Client: Which surface of the phage gp6-like head-tail connector protein does this nanobody cover?

The target is: MDEQLIEDLTNYLEDDAETARMIPLSAKRAIRSFKKKRNYPSSYSDEKINSDMENCYDCIFDLALFFLVKQGAEFQGSHSESSVNRNWTSETEIYVNHGVFPFIGF

The starting nanobody is: EVQLVESGGRLVRTGGSLRLSCAASGSLDDDSYIGWFRQAPGKEREVVALILLSNGTKWHADFVKGRFTISRDNAKNTVYLQMNSLKPEDTAVYYCAAGDDDTLEQYWGQGTQVTVSS

Computed backbone of the complex, before any changes:
């Protein structure tokens, strides 16, 4: 997951070298944040968790992009210019856009 | 604390329509979401539709696309699921649930039974 996500973000952001330096950190953060939000039951195996994350890959990609925009805004001395891309107001909006909901603790 | 109460589940014929309601009592933050879920006998619970309370962003599962519509009435603090073109496969207990951005806490209703006859 991590290597594929880093590669895909790198290809997506090929024109933005300054933001691209943060890609590995933001990819790792997105995966960690997604796992926390998804709240997998303790009975799930690593294989089941990895399979679910693969099914939710587009959500994790958008989370990583969201974190990159938040982290990189200070370098450019301004606010986000991603009005052409996606204008997410929160992580929750990204989850709703992808139909991602935390597992129930039953 | 939030309490959710579903209503509107009943027996309907194939091709029929039904509207489920989820009344929320208590305070939900604007960055909260409400969703409809269902569980058929012998199956895992699955998400049907979600709505973000802050801006009304909606999502519907592919298996209900074009047939079910989630919506909200802010004045009544109620979320709806309009269910059209019902099929026997839609037979399930339907639950509403709410959660927010800041906590892992989720609030669930008791469920309402929808049965679609051939």
């Amino acid at each position: 997951m991590d290597e594929q996500l880093i590669e895909d973000l790198t290809n997506y952001l090929e024109d933005d070298a300054e933001t691209a330096r943060m890609i590995p950190l933001s990819a790792k953060r997105a995966i960690r944040s997604f796992k926390k939000k998804r709240n997998y039951p303790s009975s799930y195996s690593d294989e089941k968790i990895n399979s679910d994350m693969e099914n939710c890959y587009d959500c994790i990609f958008d989370l990583a992009l969201f974190f990159l925009v938040k982290q990189g805004a200070e370098f450019q001395g301004s606010h986000s210019e991603s009005s052409v891309n996606r204008n997410w107001t929160s992580e929750t909006e990204i989850y709703v856009n992808h139909g991602v909901f935390p597992f129930i603790g039953f | 604390e939030v309490q959710l109460v579903e209503s509107g589940g009943r027996l309907v014929r194939t091709g029929g329509s039904l509207r489920l309601s989820c009344a929320a009592s208590g305070s939900l933050d604007d960055d909260s979401y409400i969703g409809w879920f269902r569980q058929a006998p012998g199956k895992e619970r699955e998400v049907v539709a979600l709505i973000l309370l802050s801006n009304g962003t909606k999502w519907h599962a592919d298996f209900v696309k074009g047939r079910f519509t989630i919506s909200r009435d802010n004045a009544k603090n109620t979320v709806y699921l309009q269910m059209n073109s019902l099929k026997p496969e839609d037979t399930a207990v339907y639950y509403c649930a709410a959660g927010d951005d800041d906590t892992l806490e989720q609030y669930w209703g008791q469920g309402t039974q929808v049965t679609v006859s051939s």

Consultant: It covers a helix and a largely hydrophobic loop near the target's C-terminus, plus a lysine on another helix. All structures and outcomes here come from computation, not from an assay. Numbering runs sequentially along each chain, and residues are the binder's unless I assign them to the target.

Client: Does the first round, Leu52 to Arg with Trp59 to Tyr, enhance binding?

Consultant: No, it greatly reduces predicted binding. In CDR2, Leu52 rests on target Thr92, Glu93 and Val96, and Trp59 on target His98 and Gly99. The variant cannot be placed reliably, so lost hydrophobic cover is only an inference.

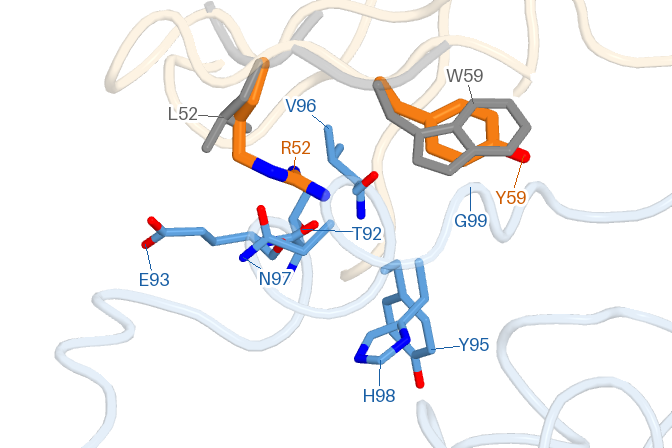
Leu52 to Arg and Trp59 to Tyr overlaid on the earlier pose near target Glu93 and His98, with old side chains gray, new ones orange and target residues blue. Only one of the repeated predictions is pictured each time, with dashes for its possible hydrogen bonds; only those that persist from model to model count as bonds in the text.

Client: After Leu50 to Phe and Leu104 to Ile, how well does it bind?

Consultant: Less well than before, the model predicts. Leu50 in CDR2 sits against target Val96 and Gly99, while Leu104 in CDR3 only grazes the target. No dependable pose emerges, but a ring may be too bulky at position 50.

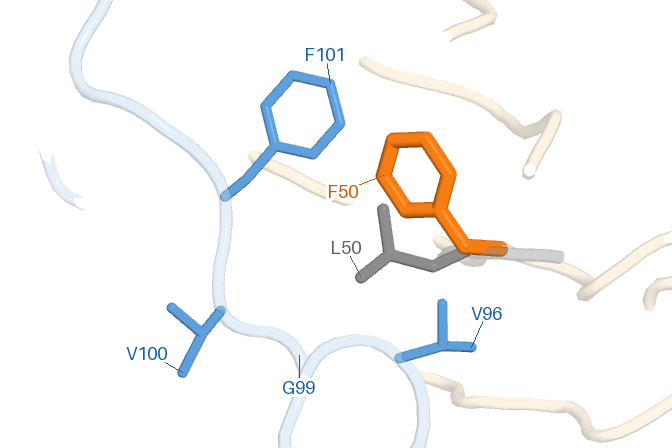
Leu50 to Phe beside target Val96, Gly99 and Phe101.

Client: Should Asp31 to Leu with Asp101 to Thr be considered a gain?

Consultant: No, it is predicted to lose binding. Asp101 in CDR3 hydrogen-bonds to target Thr92, which Asp31 in CDR1 brushes. Removing both carboxylates may suit this polar spot poorly, though the new contacts are uncertain.

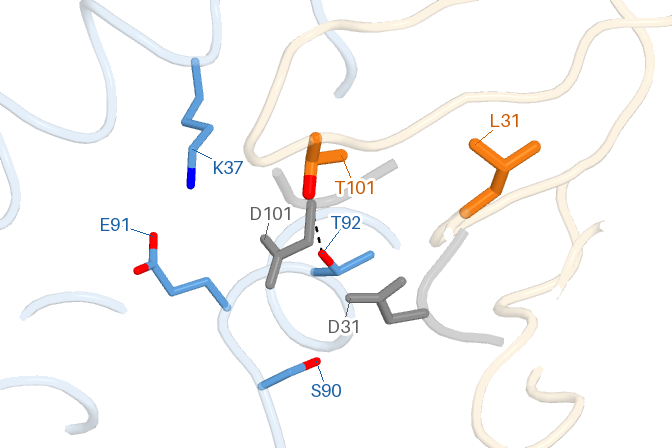
Asp31 to Leu and Asp101 to Thr near target Lys37 and Thr92.

Client: Is Asn55 to Asp with Asp100 to Asn a gain or a loss?

Consultant: Seemingly a loss, as modelled. Asn55 in CDR2 hydrogen-bonds to target Glu93, and Asp100 in CDR3 has a backbone hydrogen bond with target Lys37. Asp55 might repel that glutamate, but there is no trustworthy pose to check.

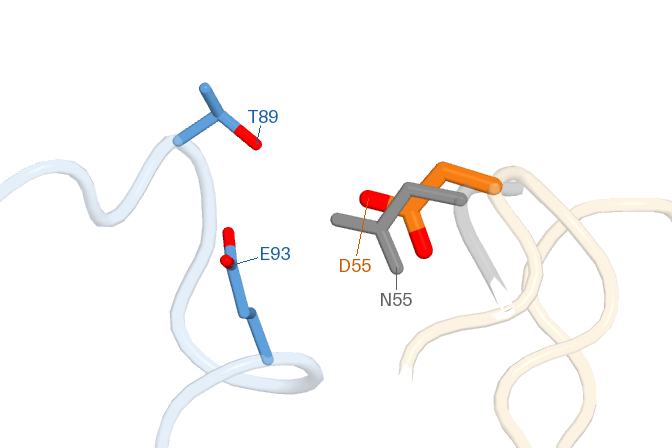
Asn55 to Asp near target Thr89 and Glu93.

Client: Does Tyr33 to Lys improve recognition of the target?

Consultant: No, predicted recognition worsens sharply. This CDR1 tyrosine lies against target Thr92 and Phe101. The variant's placement is unresolved; a charge is probably costly beside the phenyl ring.

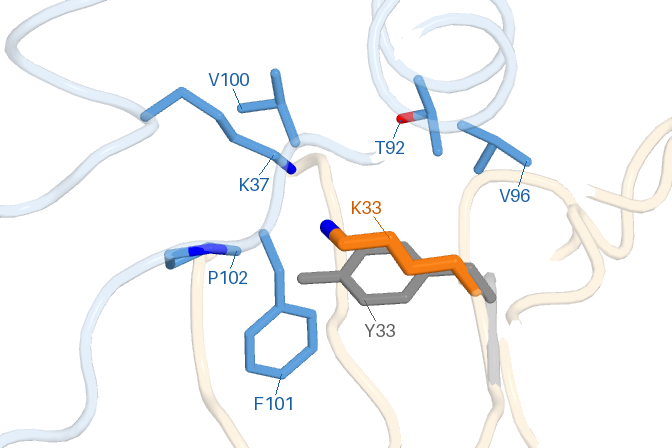
Tyr33 to Lys overlaid on the earlier pose near target Thr92 and Phe101.

Client: Does Tyr33 to Ile enhance binding?

Consultant: Yes, it enhances predicted binding and becomes the working design. Ile33 keeps target Thr92 and Phe101 and adds target Val96 and Pro102, suggesting that a compact, branched hydrophobe fits better. Among other shifts, Asp101 gains a salt bridge with target Lys37, while Asn55 loses its hydrogen bond.

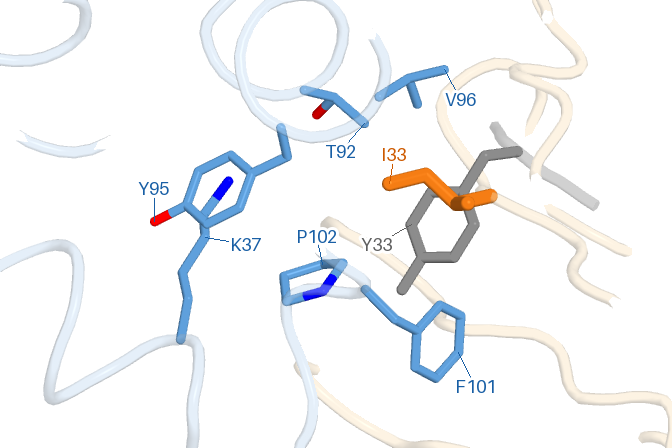
Tyr33 to Ile among target Thr92, Val96, Phe101 and Pro102.

Client: After Leu52 to Lys and Trp59 to Ile, how well does it bind?

Consultant: Far less well than the working design, by prediction. Leu52 meets target Thr92 and Glu93, and Trp59 spans target Val96, His98 and Gly99. No clear pose results; I suspect a charge near the glutamate cannot replace that packing.

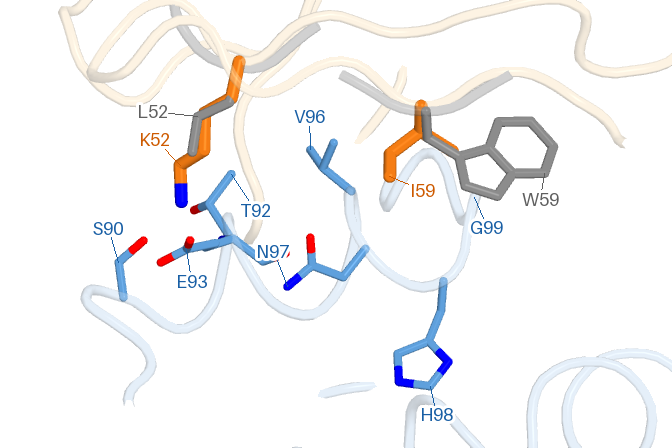
Leu52 to Lys and Trp59 to Ile overlaid on the earlier pose near target Glu93, Val96 and His98.

Client: Should Lys58 to Arg with Gly99 to Trp count as a gain?

Consultant: Yes, it gains predicted binding, and both mutations join the working design. In CDR3, Gly99 hardly reaches the target, whereas Trp99 presses against target Lys37, Thr92, Phe101 and Pro102. Asp31 and Asn55 also gain hydrogen bonds to target Thr92 and Glu93, respectively. Position 58 only skims target Val96 either way. The indole plausibly fills a gap, but this round does not separate the two mutations.

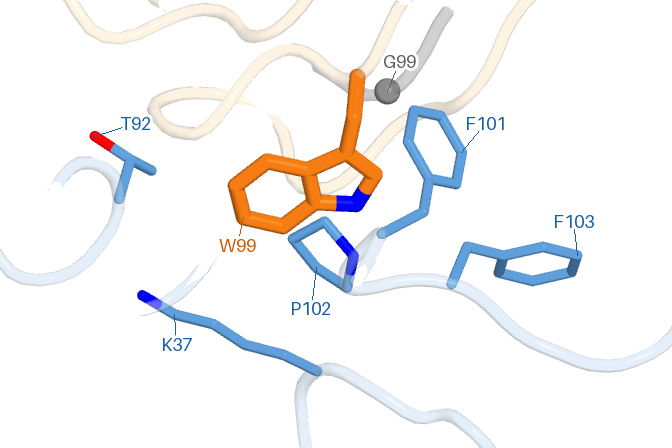
Gly99 to Trp among target Lys37, Thr92, Phe101 and Pro102.

Client: Is Leu50 to Lys with Thr57 to Ser a gain or a loss?

Consultant: Seemingly a large loss in computed binding. Leu50 now contacts target Val96, Gly99, Val100 and Phe101, and Thr57 in CDR2 hydrogen-bonds to target Glu93. The variant has no reliable pose, but burying lysine in that nonpolar patch is a likely penalty.

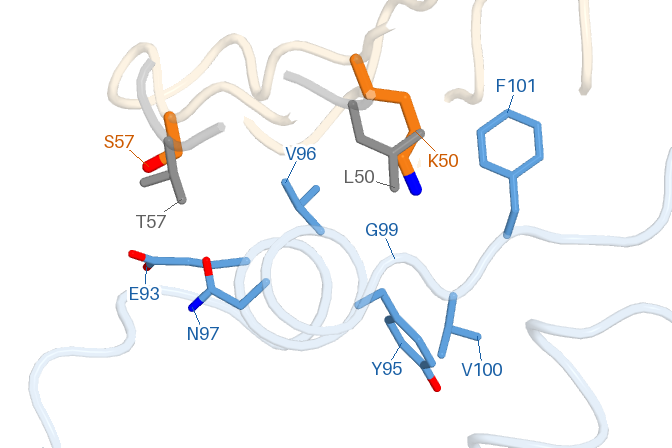
Leu50 to Lys and Thr57 to Ser near target Glu93, Val96 and Phe101.

Client: Does Leu52 to Trp with Asp101 to Glu improve recognition?

Consultant: No, modelled recognition becomes much worse. Leu52 fits against target Thr92 and Glu93, and Asp101 pairs with target Lys37. Both replacements are larger and may upset that spacing, though their contacts cannot be assigned.

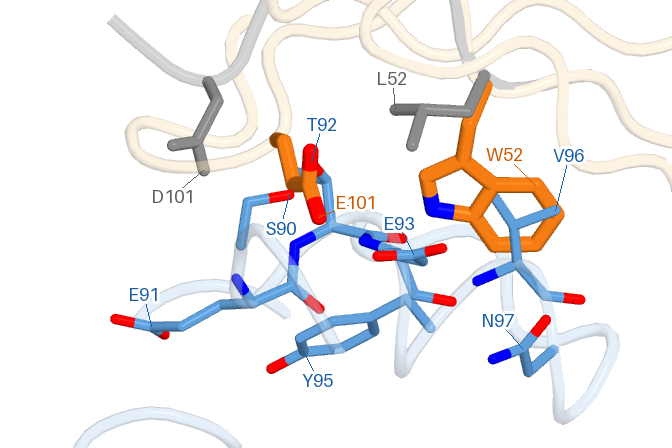
Leu52 to Trp and Asp101 to Glu overlaid on the earlier pose near target Thr92 and Glu93.

Client: Does Asn55 to Ser with Trp99 to Tyr enhance binding?

Consultant: No, predicted binding is essentially unaltered, so the working design stays. Ser55 drops the hydrogen bond to target Glu93. Tyr99 lets go of target Lys37 and Thr92 but keeps target Phe101 and Pro102, which may be the ring's more useful partners.

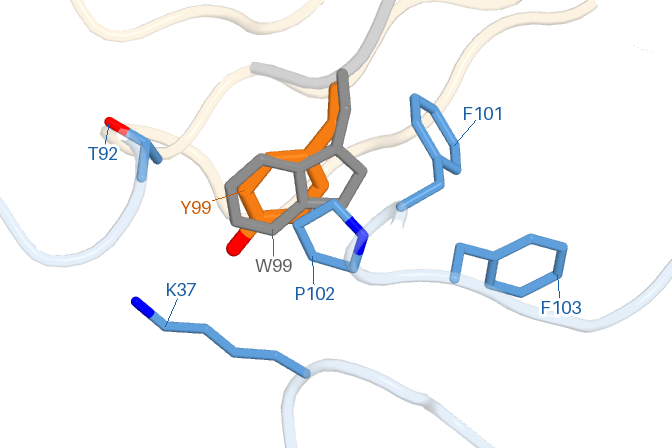
Trp99 to Tyr near target Lys37, Phe101 and Pro102.

Client: After Thr57 to Leu and Asp101 to Asn, how well does it bind?

Consultant: I expect about as well as before, and neither is kept. Leu57 trades a hydrogen bond for packing against target Glu93, Val96 and Asn97. Asn101 still touches target Thr92 but loses the salt bridge. The effects may cancel, or both be small.

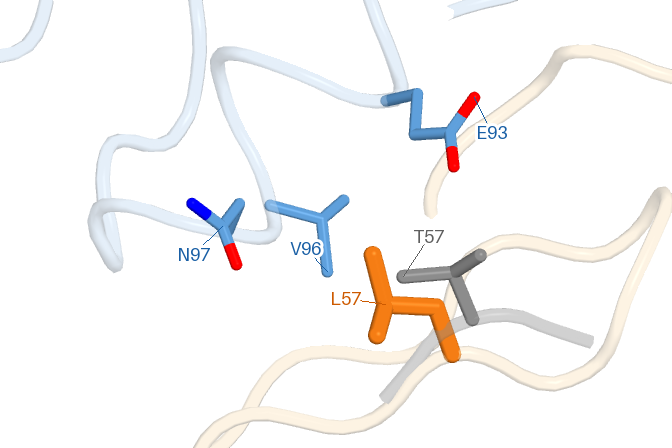
Thr57 to Leu beside target Glu93, Val96 and Asn97.

Client: Should Leu52 to Tyr alone be considered a gain?

Consultant: No, it loses a great deal of predicted binding. Tyr52 keeps target Thr92 and Glu93, adds target Val96 and hydrogen-bonds to target Ser90. However, Asp31 loses its backbone hydrogen bond to target Thr92, Ile33 loses target Pro102, and Leu50 loses target Val100. The ring may unseat its neighbors, though the contacts hardly explain so large a drop.

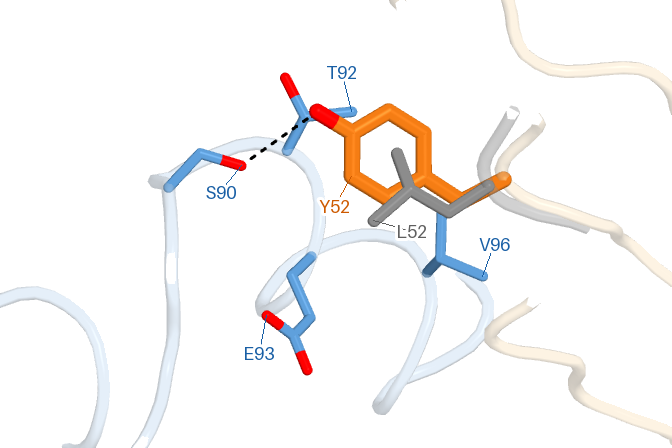
Leu52 to Tyr beside target Ser90, Thr92, Glu93 and Val96.

Client: Is Asp31 to Asn with Ile33 to Trp a gain or a loss, in your view?

Consultant: A loss, the prediction suggests. Asn31 makes no lasting contact, and Trp33 holds target Val96 and Phe101 but gives up target Thr92 and Pro102. The binder shifts, taking Leu50 off target Val96 and Gly99, and framework Phe37 off target Phe101. Tryptophan may be too large here.

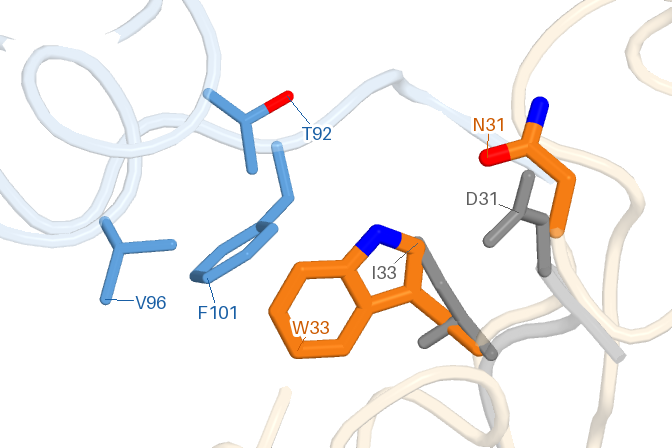
Asp31 to Asn and Ile33 to Trp near target Thr92, Val96 and Phe101, with the old binder overlaid on the new pose.

Client: Does Leu104 to Ser improve recognition?

Consultant: No, computed recognition is about the same, and leucine stays. Leu104 only brushes target Lys36 and serine has no stable contact, so little seems to be at stake.

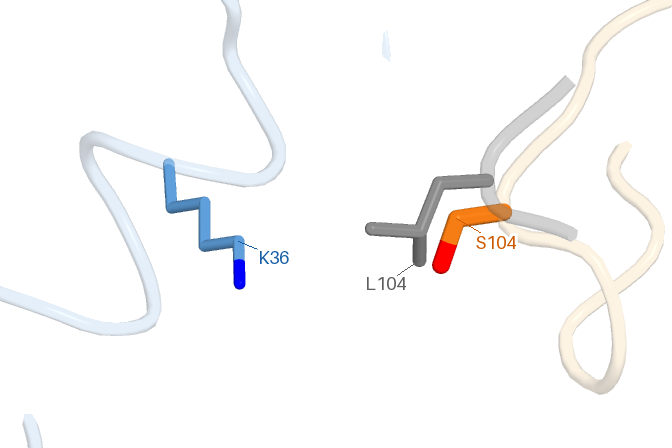
Leu104 to Ser near target Lys36.

Client: Does Ile34 to Val with Gln106 to Asn enhance binding?

Consultant: Yes, it enhances predicted binding, and both enter the working design. Position 34 in CDR1 has no consistent target contact, and position 106 in CDR3 meets target Phe103 before and after. Trp99 now reaches target Phe103, and framework Trp108 reaches target Phe101. The shorter side chains may let these rings settle closer, but neither mutation can take sole credit.

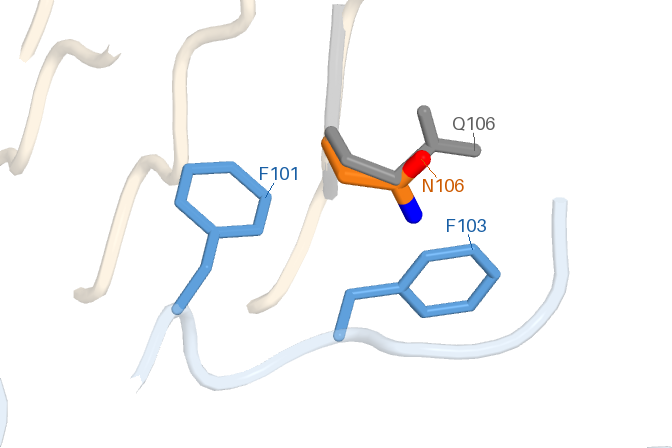
Gln106 to Asn beside target Phe101 and Phe103.

Client: After Asn106 to Ile, how well does it bind?

Consultant: Probably less well, going by the model. Ile106 keeps target Phe103 and adds target Phe101, but the two tryptophan contacts just gained disappear. The branched side chain may compete with those rings for space.

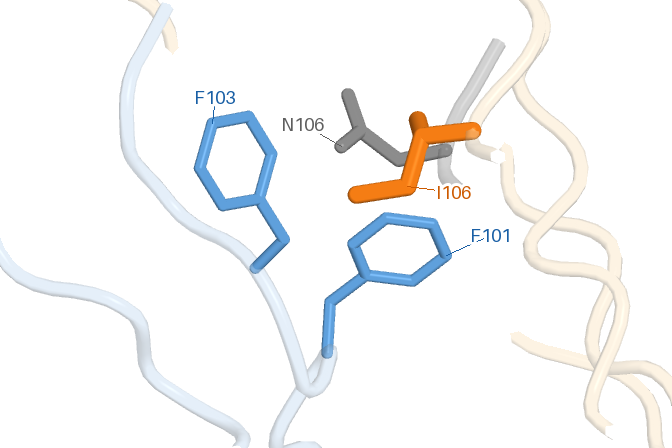
Asn106 to Ile beside target Phe101 and Phe103.

Client: Which design comes out best overall?

Consultant: The one carrying Tyr33 to Ile, Ile34 to Val, Lys58 to Arg, Gly99 to Trp and Gln106 to Asn. It is predicted to bind far better than the start, with a confidently modelled interface.

Its sequence is: EVQLVESGGRLVRTGGSLRLSCAASGSLDDDSIVGWFRQAPGKEREVVALILLSNGTRWHADFVKGRFTISRDNAKNTVYLQMNSLKPEDTAVYYCAAWDDDTLENYWGQGTQVTVSS

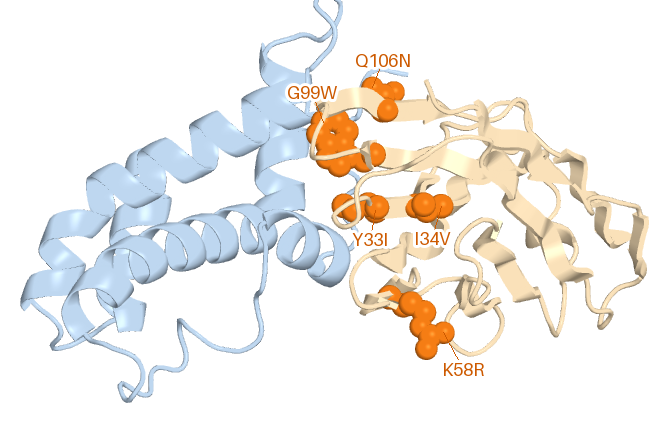
The whole final complex, with the target pale blue, the binder pale orange and side chains that differ from the start as orange spheres.

Client: What does this target want from a binder?

Consultant: The predictions favor closely fitted hydrophobic cover over target Val96 and the target loop from Gly99 to Phe103. Ile33, Phe37, Leu50, Ala97, Trp99 and Trp108 surround target Phe101, with Leu52 and Trp59 alongside. That suggests medium aliphatic side chains at 33, 50 and 52, aromatics at 59 and 99, and a small polar one at 106.

At the rim, Asp31, Asn55 and Asp101 meet target Thr92, Glu93 and Lys37, respectively, although the last two links can each be lost in a paired mutation at little predicted cost. The predictions argue against positive charges or large rings at 33, 50 and 52, though much of that evidence comes from pairs, and against any new contact that costs its neighbors theirs.